# Substitutions in a minibinder against GUCD1

The target was protein GUCD1 from Pterygota, possibly a single domain of it.

Target sequence: MEVSKYAEKNAQPRLELHLIHHRQRFNWDCGVSCVLMVLPPTQREHLLINFSEVCKAEGFNKSTWTIDLCYLLKRYGVSHLYCTVTLGIHPGYRGQSFYNKILQKDEERVTKRFLEAAERGILVRKASLTCEDLVHHLSESGPVILLTNASLLHCDICKVNKFTSELRGCLPWGTTYTGHYIVLCGYNLSNEKFLFRNPTFRNRVCAMSFAMLDEARCSYGTDEDAILIYSRSWT

Starting binder sequence: MIEQLLEILENMIEKYKETPLGEEKEREKKEIISLMKRLKRLVDKEKDEDKKEEYKMTYAQLFETFLGILEDDN

Here is the predicted structure of the unmutated complex.
Amino acid sequence: MEVSKYAEKNAQPRLELHLIHHRQRFNWDCGVSCVLMVLPPTQREHLLINFSEVCKAEGFNKSTWTIDLCYLLKRYGVSHLYCTVTLGIHPGYRGQSFYNKILQKDEERVTKRFLEAAERGILVRKASLTCEDLVHHLSESGPVILLTNASLLHCDICKVNKFTSELRGCLPWGTTYTGHYIVLCGYNLSNEKFLFRNPTFRNRVCAMSFAMLDEARCSYGTDEDAILIYSRSWT
Amino acid sequence: MIEQLLEILENMIEKYKETPLGEEKEREKKEIISLMKRLKRLVDKEKDEDKKEEYKMTYAQLFETFLGILEDDN
Repeated sequence: MEVSKYAEKNAQPRLELHLIHHRQRFNWDCGVSCVLMVLPPTQREHLLINFSEVCKAEGFNKSTWTIDLCYLLKRYGVSHLYCTVTLGIHPGYRGQSFYNKILQKDEERVTKRFLEAAERGILVRKASLTCEDLVHHLSESGPVILLTNASLLHCDICKVNKFTSELRGCLPWGTTYTGHYIVLCGYNLSNEKFLFRNPTFRNRVCAMSFAMLDEARCSYGTDEDAILIYSRSWT
Repeated sequence: MIEQLLEILENMIEKYKETPLGEEKEREKKEIISLMKRLKRLVDKEKDEDKKEEYKMTYAQLFETFLGILEDDN
């Protein structure tokens, strides 16, 4: 009974989808950078060349919400499913210190986009995904764009450790939510780790345990947002 | 004042990203670390709780950017 439940789904024991990495250029474009990593080559080139014009047309005025990324994916014809535990803007955000400034500019757009998603063929589902669901999707369909709390992210194989004596005094406050998008691109069942690409870094694949990544993507502020990408076969 | 120091920190991080490995880059690294520590102390003293949380979020974003550059350099 202690056999990994992930093996019971007939998933491959390990998997890495080989994506073309994209490093974010600004502190606000991590989500768009994740979209670039899941776009086919022609669409990726178009977005790279027309970045300013597309971002302006989509309304990305230095603030992207997960629903905005879905509209961007739809613009480029990428099949996807948006899973979230909150359809719309979470009511509890209204009490947050920064919320009034951001919400006043974003609330109308985000609310309208949720309301119009179905008409535009964008599938949004209220769901709480498990690690098993993510492994299954990766094994069968494609990468996943995840919203996380960056304060809880780390990489088990990277050389820089933010907990070193040199950086320890600079660590952000532990309770601060910092929304950040990553791309899940694989897993290894033998050590129960996800593989992901983080747009903060240059080209590399990061690794983090199922349990720790689950904490990072399920923390308050993330709405457990996930965009399941249905891509062609990766070779 | 905190807003201005956060802007200075952002600019220092952008410059650091483009500085070639060497003694100047190590000096810039130490200056960035020093400013981040100073910013934490100032933010801890901020009385306006709404601004304080906004500063903490901006700082956290800049810290993560800096961490990414440090990783690239290794």

All structures and binding outcomes here were predicted by modelling, not measured.

## Trial 1: Q61M

Binder Q61, in helix 3, only grazed target N27 and T178. Methionine left predicted affinity about level, so the starting design remained the parent, the best design so far. M61 rested against N27, apparently to little benefit.

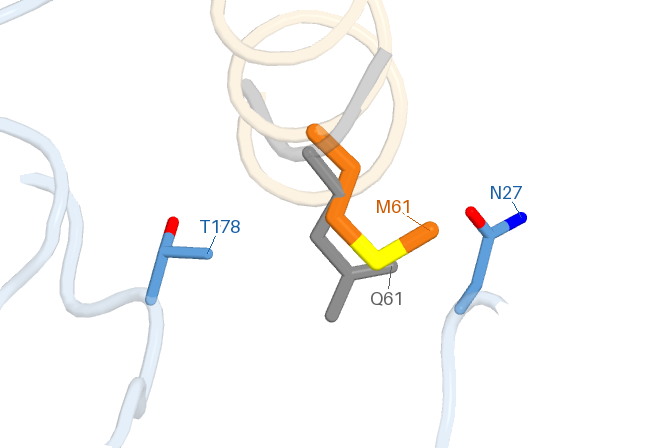
Q61M near target N27 and T178, with the old side chain gray, the new one orange and target residues blue. Dashes in these pictures mark polar contacts in a single prediction; the text goes by what most predictions agree on, which may be fewer bonds.

## Trial 2: F63L

Binder F63, in helix 3, nestled among target K162, C170, L171 and P172. Computed binding went down with leucine, and F63 was retained. The variant could not be placed reliably, but the smaller side chain may have covered this patch less fully than the ring.

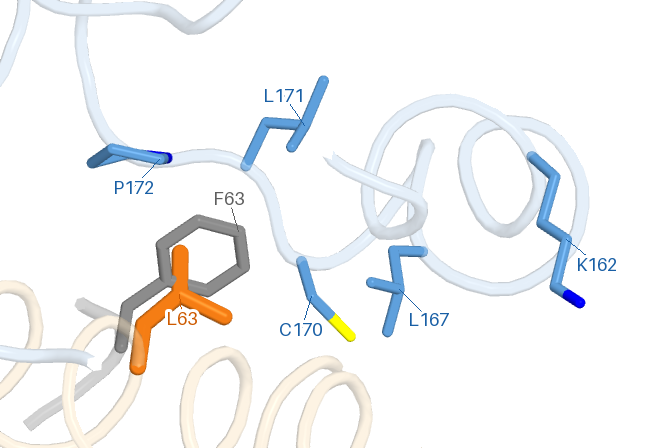
F63L with target K162, L167, C170, L171 and P172.

## Trial 3: T65L and L70I

In binder helix 3, T65 skimmed target T200 and L70 lay against target V160 and L167. The pair was predicted to be harmless, without earning a place in the parent. I70 kept both hydrophobic partners and L65 found no stable contact, consistent with little change.

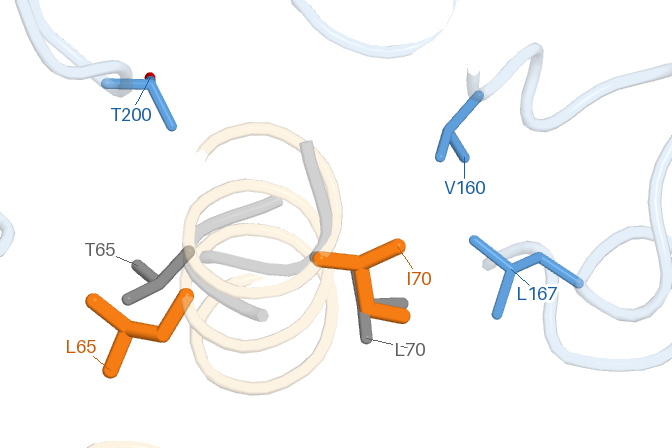
L70I and T65L with target V160, L167 and T200.

## Trial 4: K17F, V43I, A60N and T65L

Binder K17, in helix 1, sat near the like charge of target R23, and V43, in helix 2, touched target W173. In helix 3, A60 met target P172 and T178, while T65 skimmed target T200. Predicted affinity rose sharply, and this became the parent.

F17 lay against target R23 and R202, I43 stayed on W173, and L65 reached target Q24 and N27. N60 added hydrogen bonds to T178 and the W173 backbone. Those bonds and relief of charge repulsion were plausible causes, though no substitution was isolated.

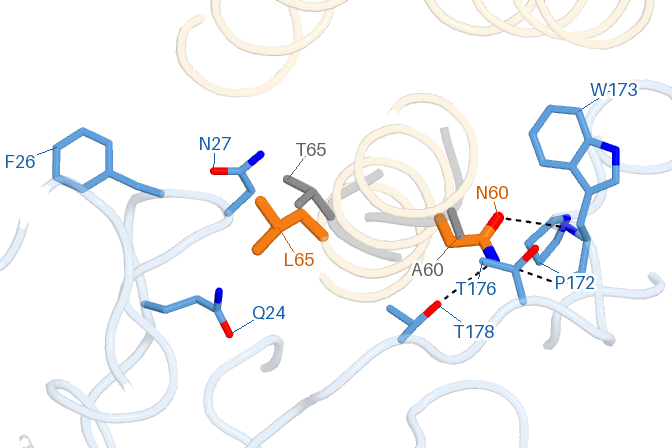
A60N and T65L with target Q24, N27, P172, W173 and T178.

## Trial 5: F17E, I43V, N60A and L65N

Binder F17 contacted target R23 and R202, I43 touched target W173, N60 bonded to target W173 and T178, and L65 met target Q24 and N27. Replacing all four sent computed binding far down, and the parent stood.

E17 formed salt bridges with both arginines and V43 still touched W173, but A60 lacked the hydrogen bonds and N65 hardly reached the target. Charge pairing seemingly could not offset those losses.

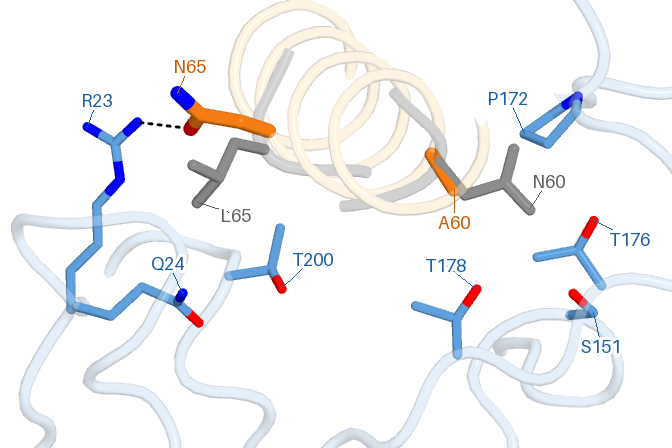
N60A and L65N with target R23, Q24, P172, T178 and T200.

## Trial 6: E14W, I33V and L65V

Binder E14, in helix 1, touched target F26; I33, in helix 2, touched target L167; and L65 met target Q24 and N27. The set was predicted to be harmful and was dropped.

W14 spanned target R25 and F26, V33 shifted to target C170, and V65 made only glancing contacts. Binder E18 also lost its salt bridge to R25. That loss or the valines' shorter reach may have contributed.

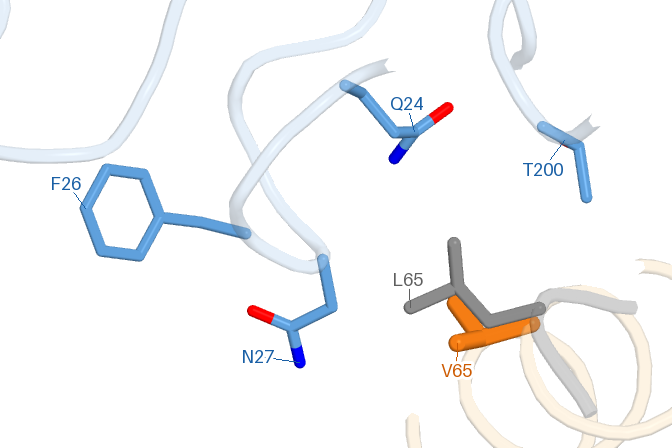
L65V with target Q24, F26, N27 and T200.

## Trial 7: K29H, K56R and D72R

Binder K29, in helix 2, formed a salt bridge with target E166. In helix 3, K56 lay along target W173 and T176, while D72 paired with target R23 and bonded to the target R202 backbone. Predicted affinity fell steeply, leaving the parent in place.

No trustworthy bound structure emerged. Putting a positive charge beside target arginines was one plausible cause, and weakening the E166 pairing another.

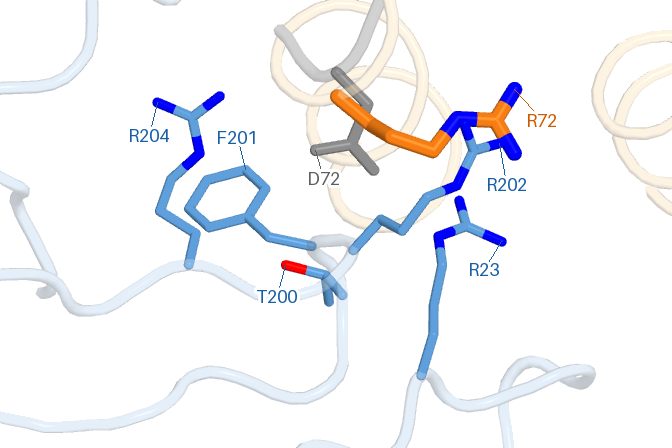
D72R, overlaid on the parent's pose, with target R23, F201, R202 and R204.

## Trial 8: E64I

Binder E64, in helix 3, made a salt bridge with target K162. With isoleucine, computed binding went up, and the substitution was carried forward.

I64 fitted against target A150 and T200, and binder E71 gained contacts with target F163 and R204. This single change suggested that nonpolar contact suited the site better than a charge pair, perhaps because stripping water from a carboxylate is costly.

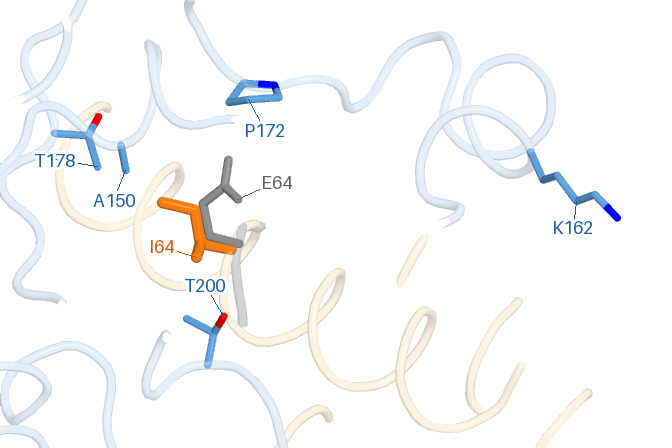
E64I with target A150, K162 and T200.

## Trial 9: K56Q

Binder K56 ran alongside target W173 and T176. Predicted affinity hardly moved with glutamine, so lysine stayed. Q56 kept both contacts and hydrogen-bonded to T176, but binder E53 lost its own bond to that threonine, possibly an even trade.

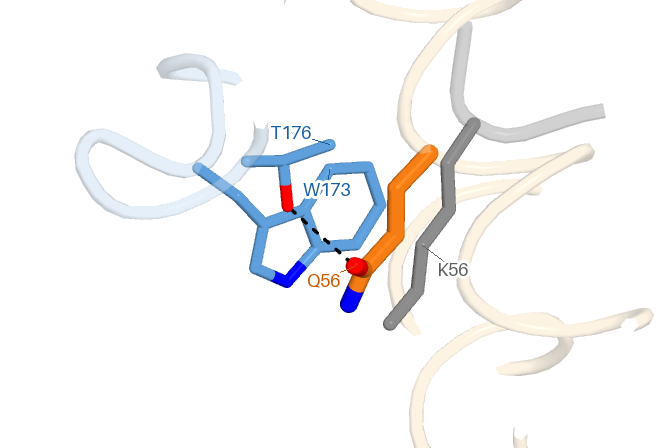
K56Q beside target W173 and T176.

## Trial 10: E10Q, E14W, K29Y and D72W

In binder helix 1, E10 brushed target F26 and N27, and E14 brushed target R25. Binder K29 and D72 formed salt bridges with target E166 and R204, respectively. Computed binding went down heavily, and none of the four was kept.

Q10 remained peripheral, W14 leaned on R25, Y29 hydrogen-bonded to E166, and W72 touched target R202 without aspartate's bond to its backbone. Aromatic bulk was probably a poor replacement for the charge pairs.

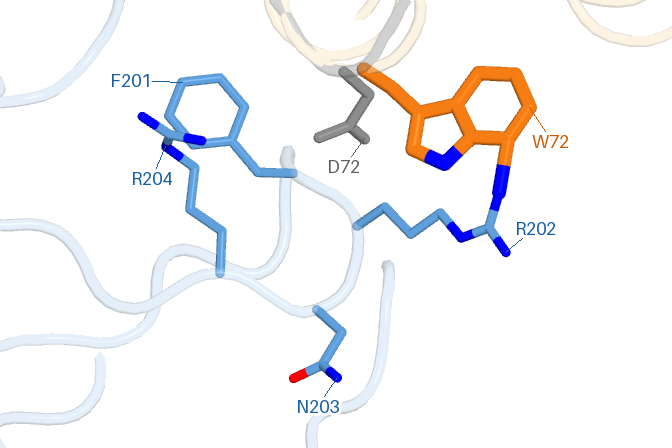
D72W with target F201, R202, N203 and R204.

## Trial 11: E53R and E54N

In binder helix 3, E53 touched target F98 and bonded to target T176, while E54 just reached target K101. The pair was predicted to be neutral and was not adopted. R53 largely withdrew as N54 took up contact with F98, so the effects may have cancelled.

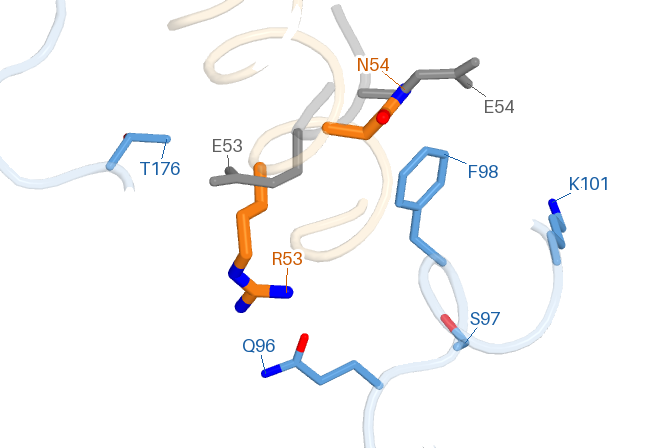
E53R and E54N with target Q96, F98, K101 and T176.

## Trial 12: K37Q and N60H

Binder K37, in helix 2, skirted target R168 to C170, and N60 bonded to target T178 and the W173 backbone. Computed binding held steady, and the parent was unchanged.

Q37 settled against target G169. H60 kept the T178 bond and added contact with target A150 and S151, which may have compensated for the missing backbone bond.

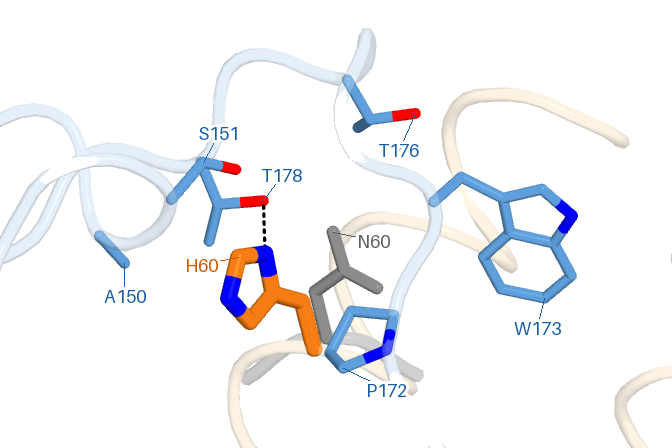
N60H with target A150, S151, P172, W173 and T178.

## Trial 13: F17Q and D44E

Binder F17 lay against target R23 and R202, and D44, in helix 2, hydrogen-bonded to target W173. Predicted affinity rose, and both substitutions entered the parent.

Q17 bonded to R23 and the target R25 backbone, while E44 kept the W173 bond and also pressed against that residue. A neutral amide may have suited the polar loop around R23 better than a ring, although either substitution could have supplied the gain.

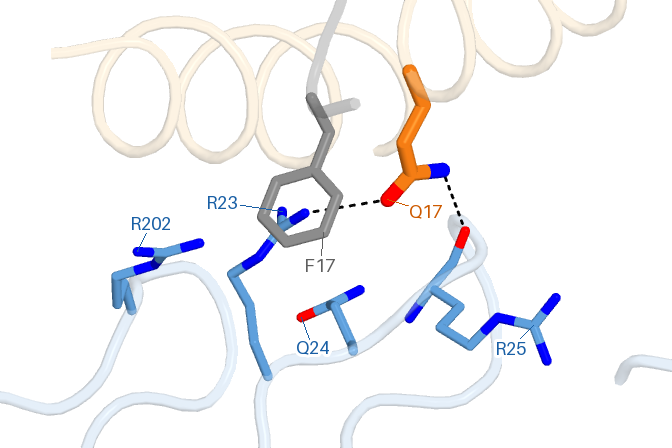
F17Q with target R23, Q24, R25 and R202.

## Trial 14: Q17K and N60A

Binder Q17 hydrogen-bonded to target R23 and R25, as N60 did to target W173 and T178. Restoring the starting residues was predicted to be very harmful, and the parent was retained.

K17 made only faint contact with the arginines, and A60 touched target P172 and T178 without bonding. The missing hydrogen bonds, perhaps with renewed repulsion, likely explained the drop.

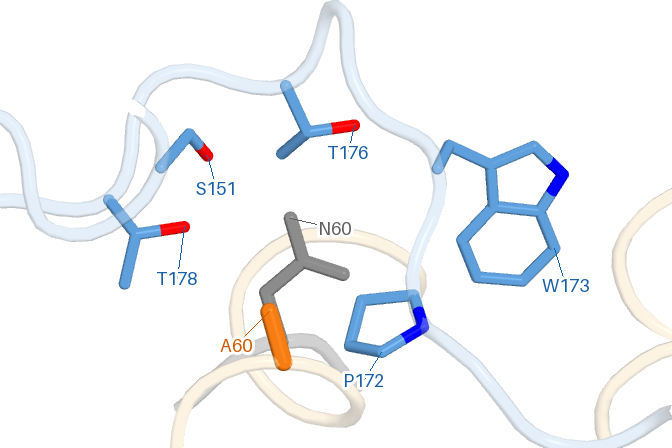
N60A with target P172, W173 and T178.

## Trial 15: E44D, E54M and L62N

Binder E44 touched and bonded to target W173. In helix 3, E54 contacted target F98 and L62 contacted target N27. Computed binding went up, making this the parent.

D44 kept the W173 bond, M54 lay against F98, and N62 added a hydrogen bond to N27. Methionine plausibly suited an aromatic neighbour better than glutamate did, and asparagine a fellow amide better than leucine, but their shares were unresolved.

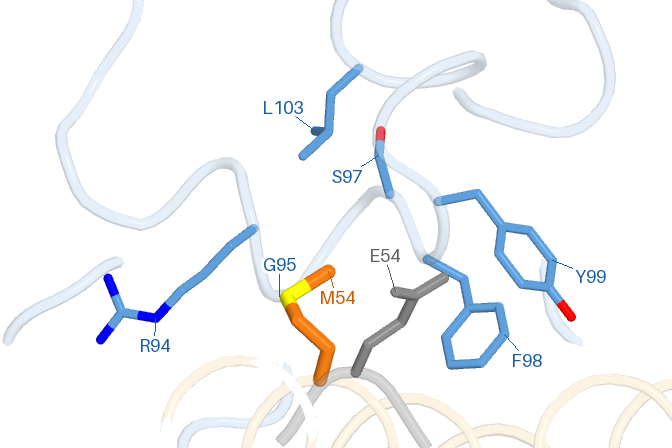
E54M with target S97, F98, Y99 and L103.

## Trial 16: Q17K and N60A

In the updated parent, binder Q17 still bonded to target R23 and R25, and N60 to target W173 and T178. With both reverted, predicted affinity again fell sharply, and the variant was discarded. K17 scarcely engaged the target and A60 made no hydrogen bonds, reinforcing the inference that at least one of these amides mattered greatly.

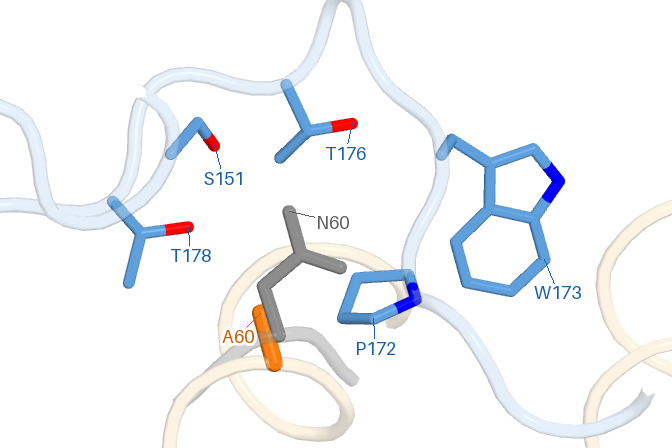
N60A among target S151, P172, W173, T176 and T178.

## Final design and what the predictions favored

The best design came from trial 15, with predicted affinity far above the start. It carried K17Q, V43I, E54M, A60N, L62N, E64I and T65L, and its interface was modelled with confidence.

Final binder sequence: MIEQLLEILENMIEKYQETPLGEEKEREKKEIISLMKRLKRLIDKEKDEDKKEMYKMTYNQNFILFLGILEDDN

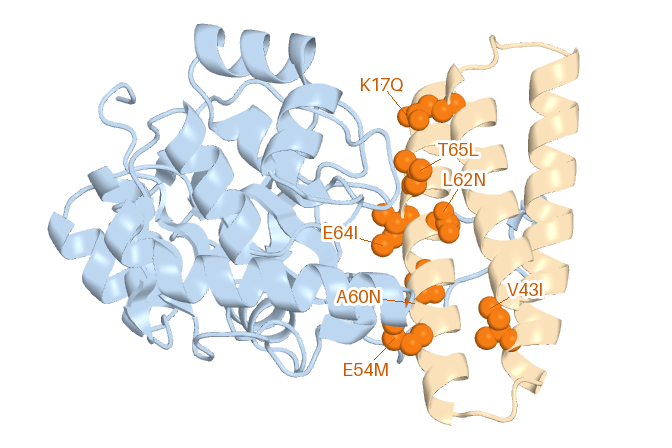
The final complex, with the target pale blue, the binder pale orange and side chains that differ from the start as orange spheres.

The predictions favored neutral hydrogen-bonding side chains facing the target's loops: binder Q17 at target R23 and R25, N60 at target W173 and T178, and N62 at target N27. Histidine appeared tolerable at position 60. These preferences all came from combined substitutions.

Single substitutions supported an aromatic ring at binder position 63, against target L171 and P172, and a nonpolar side chain at 64, against target T200. Binder I43, M54 and L65 supplied further nonpolar contact with target W173, F98 and R25 to N27, respectively. Charge pairs linked binder K29 to target E166, and binder E18, E71 and D72 to target arginines.

The predictions argued against leucine at binder position 63 and, with the uncertainty of grouped changes, against lysine at 17, alanine at 60, shorter side chains at 65, and giving up the complementary charges at 29 and 72.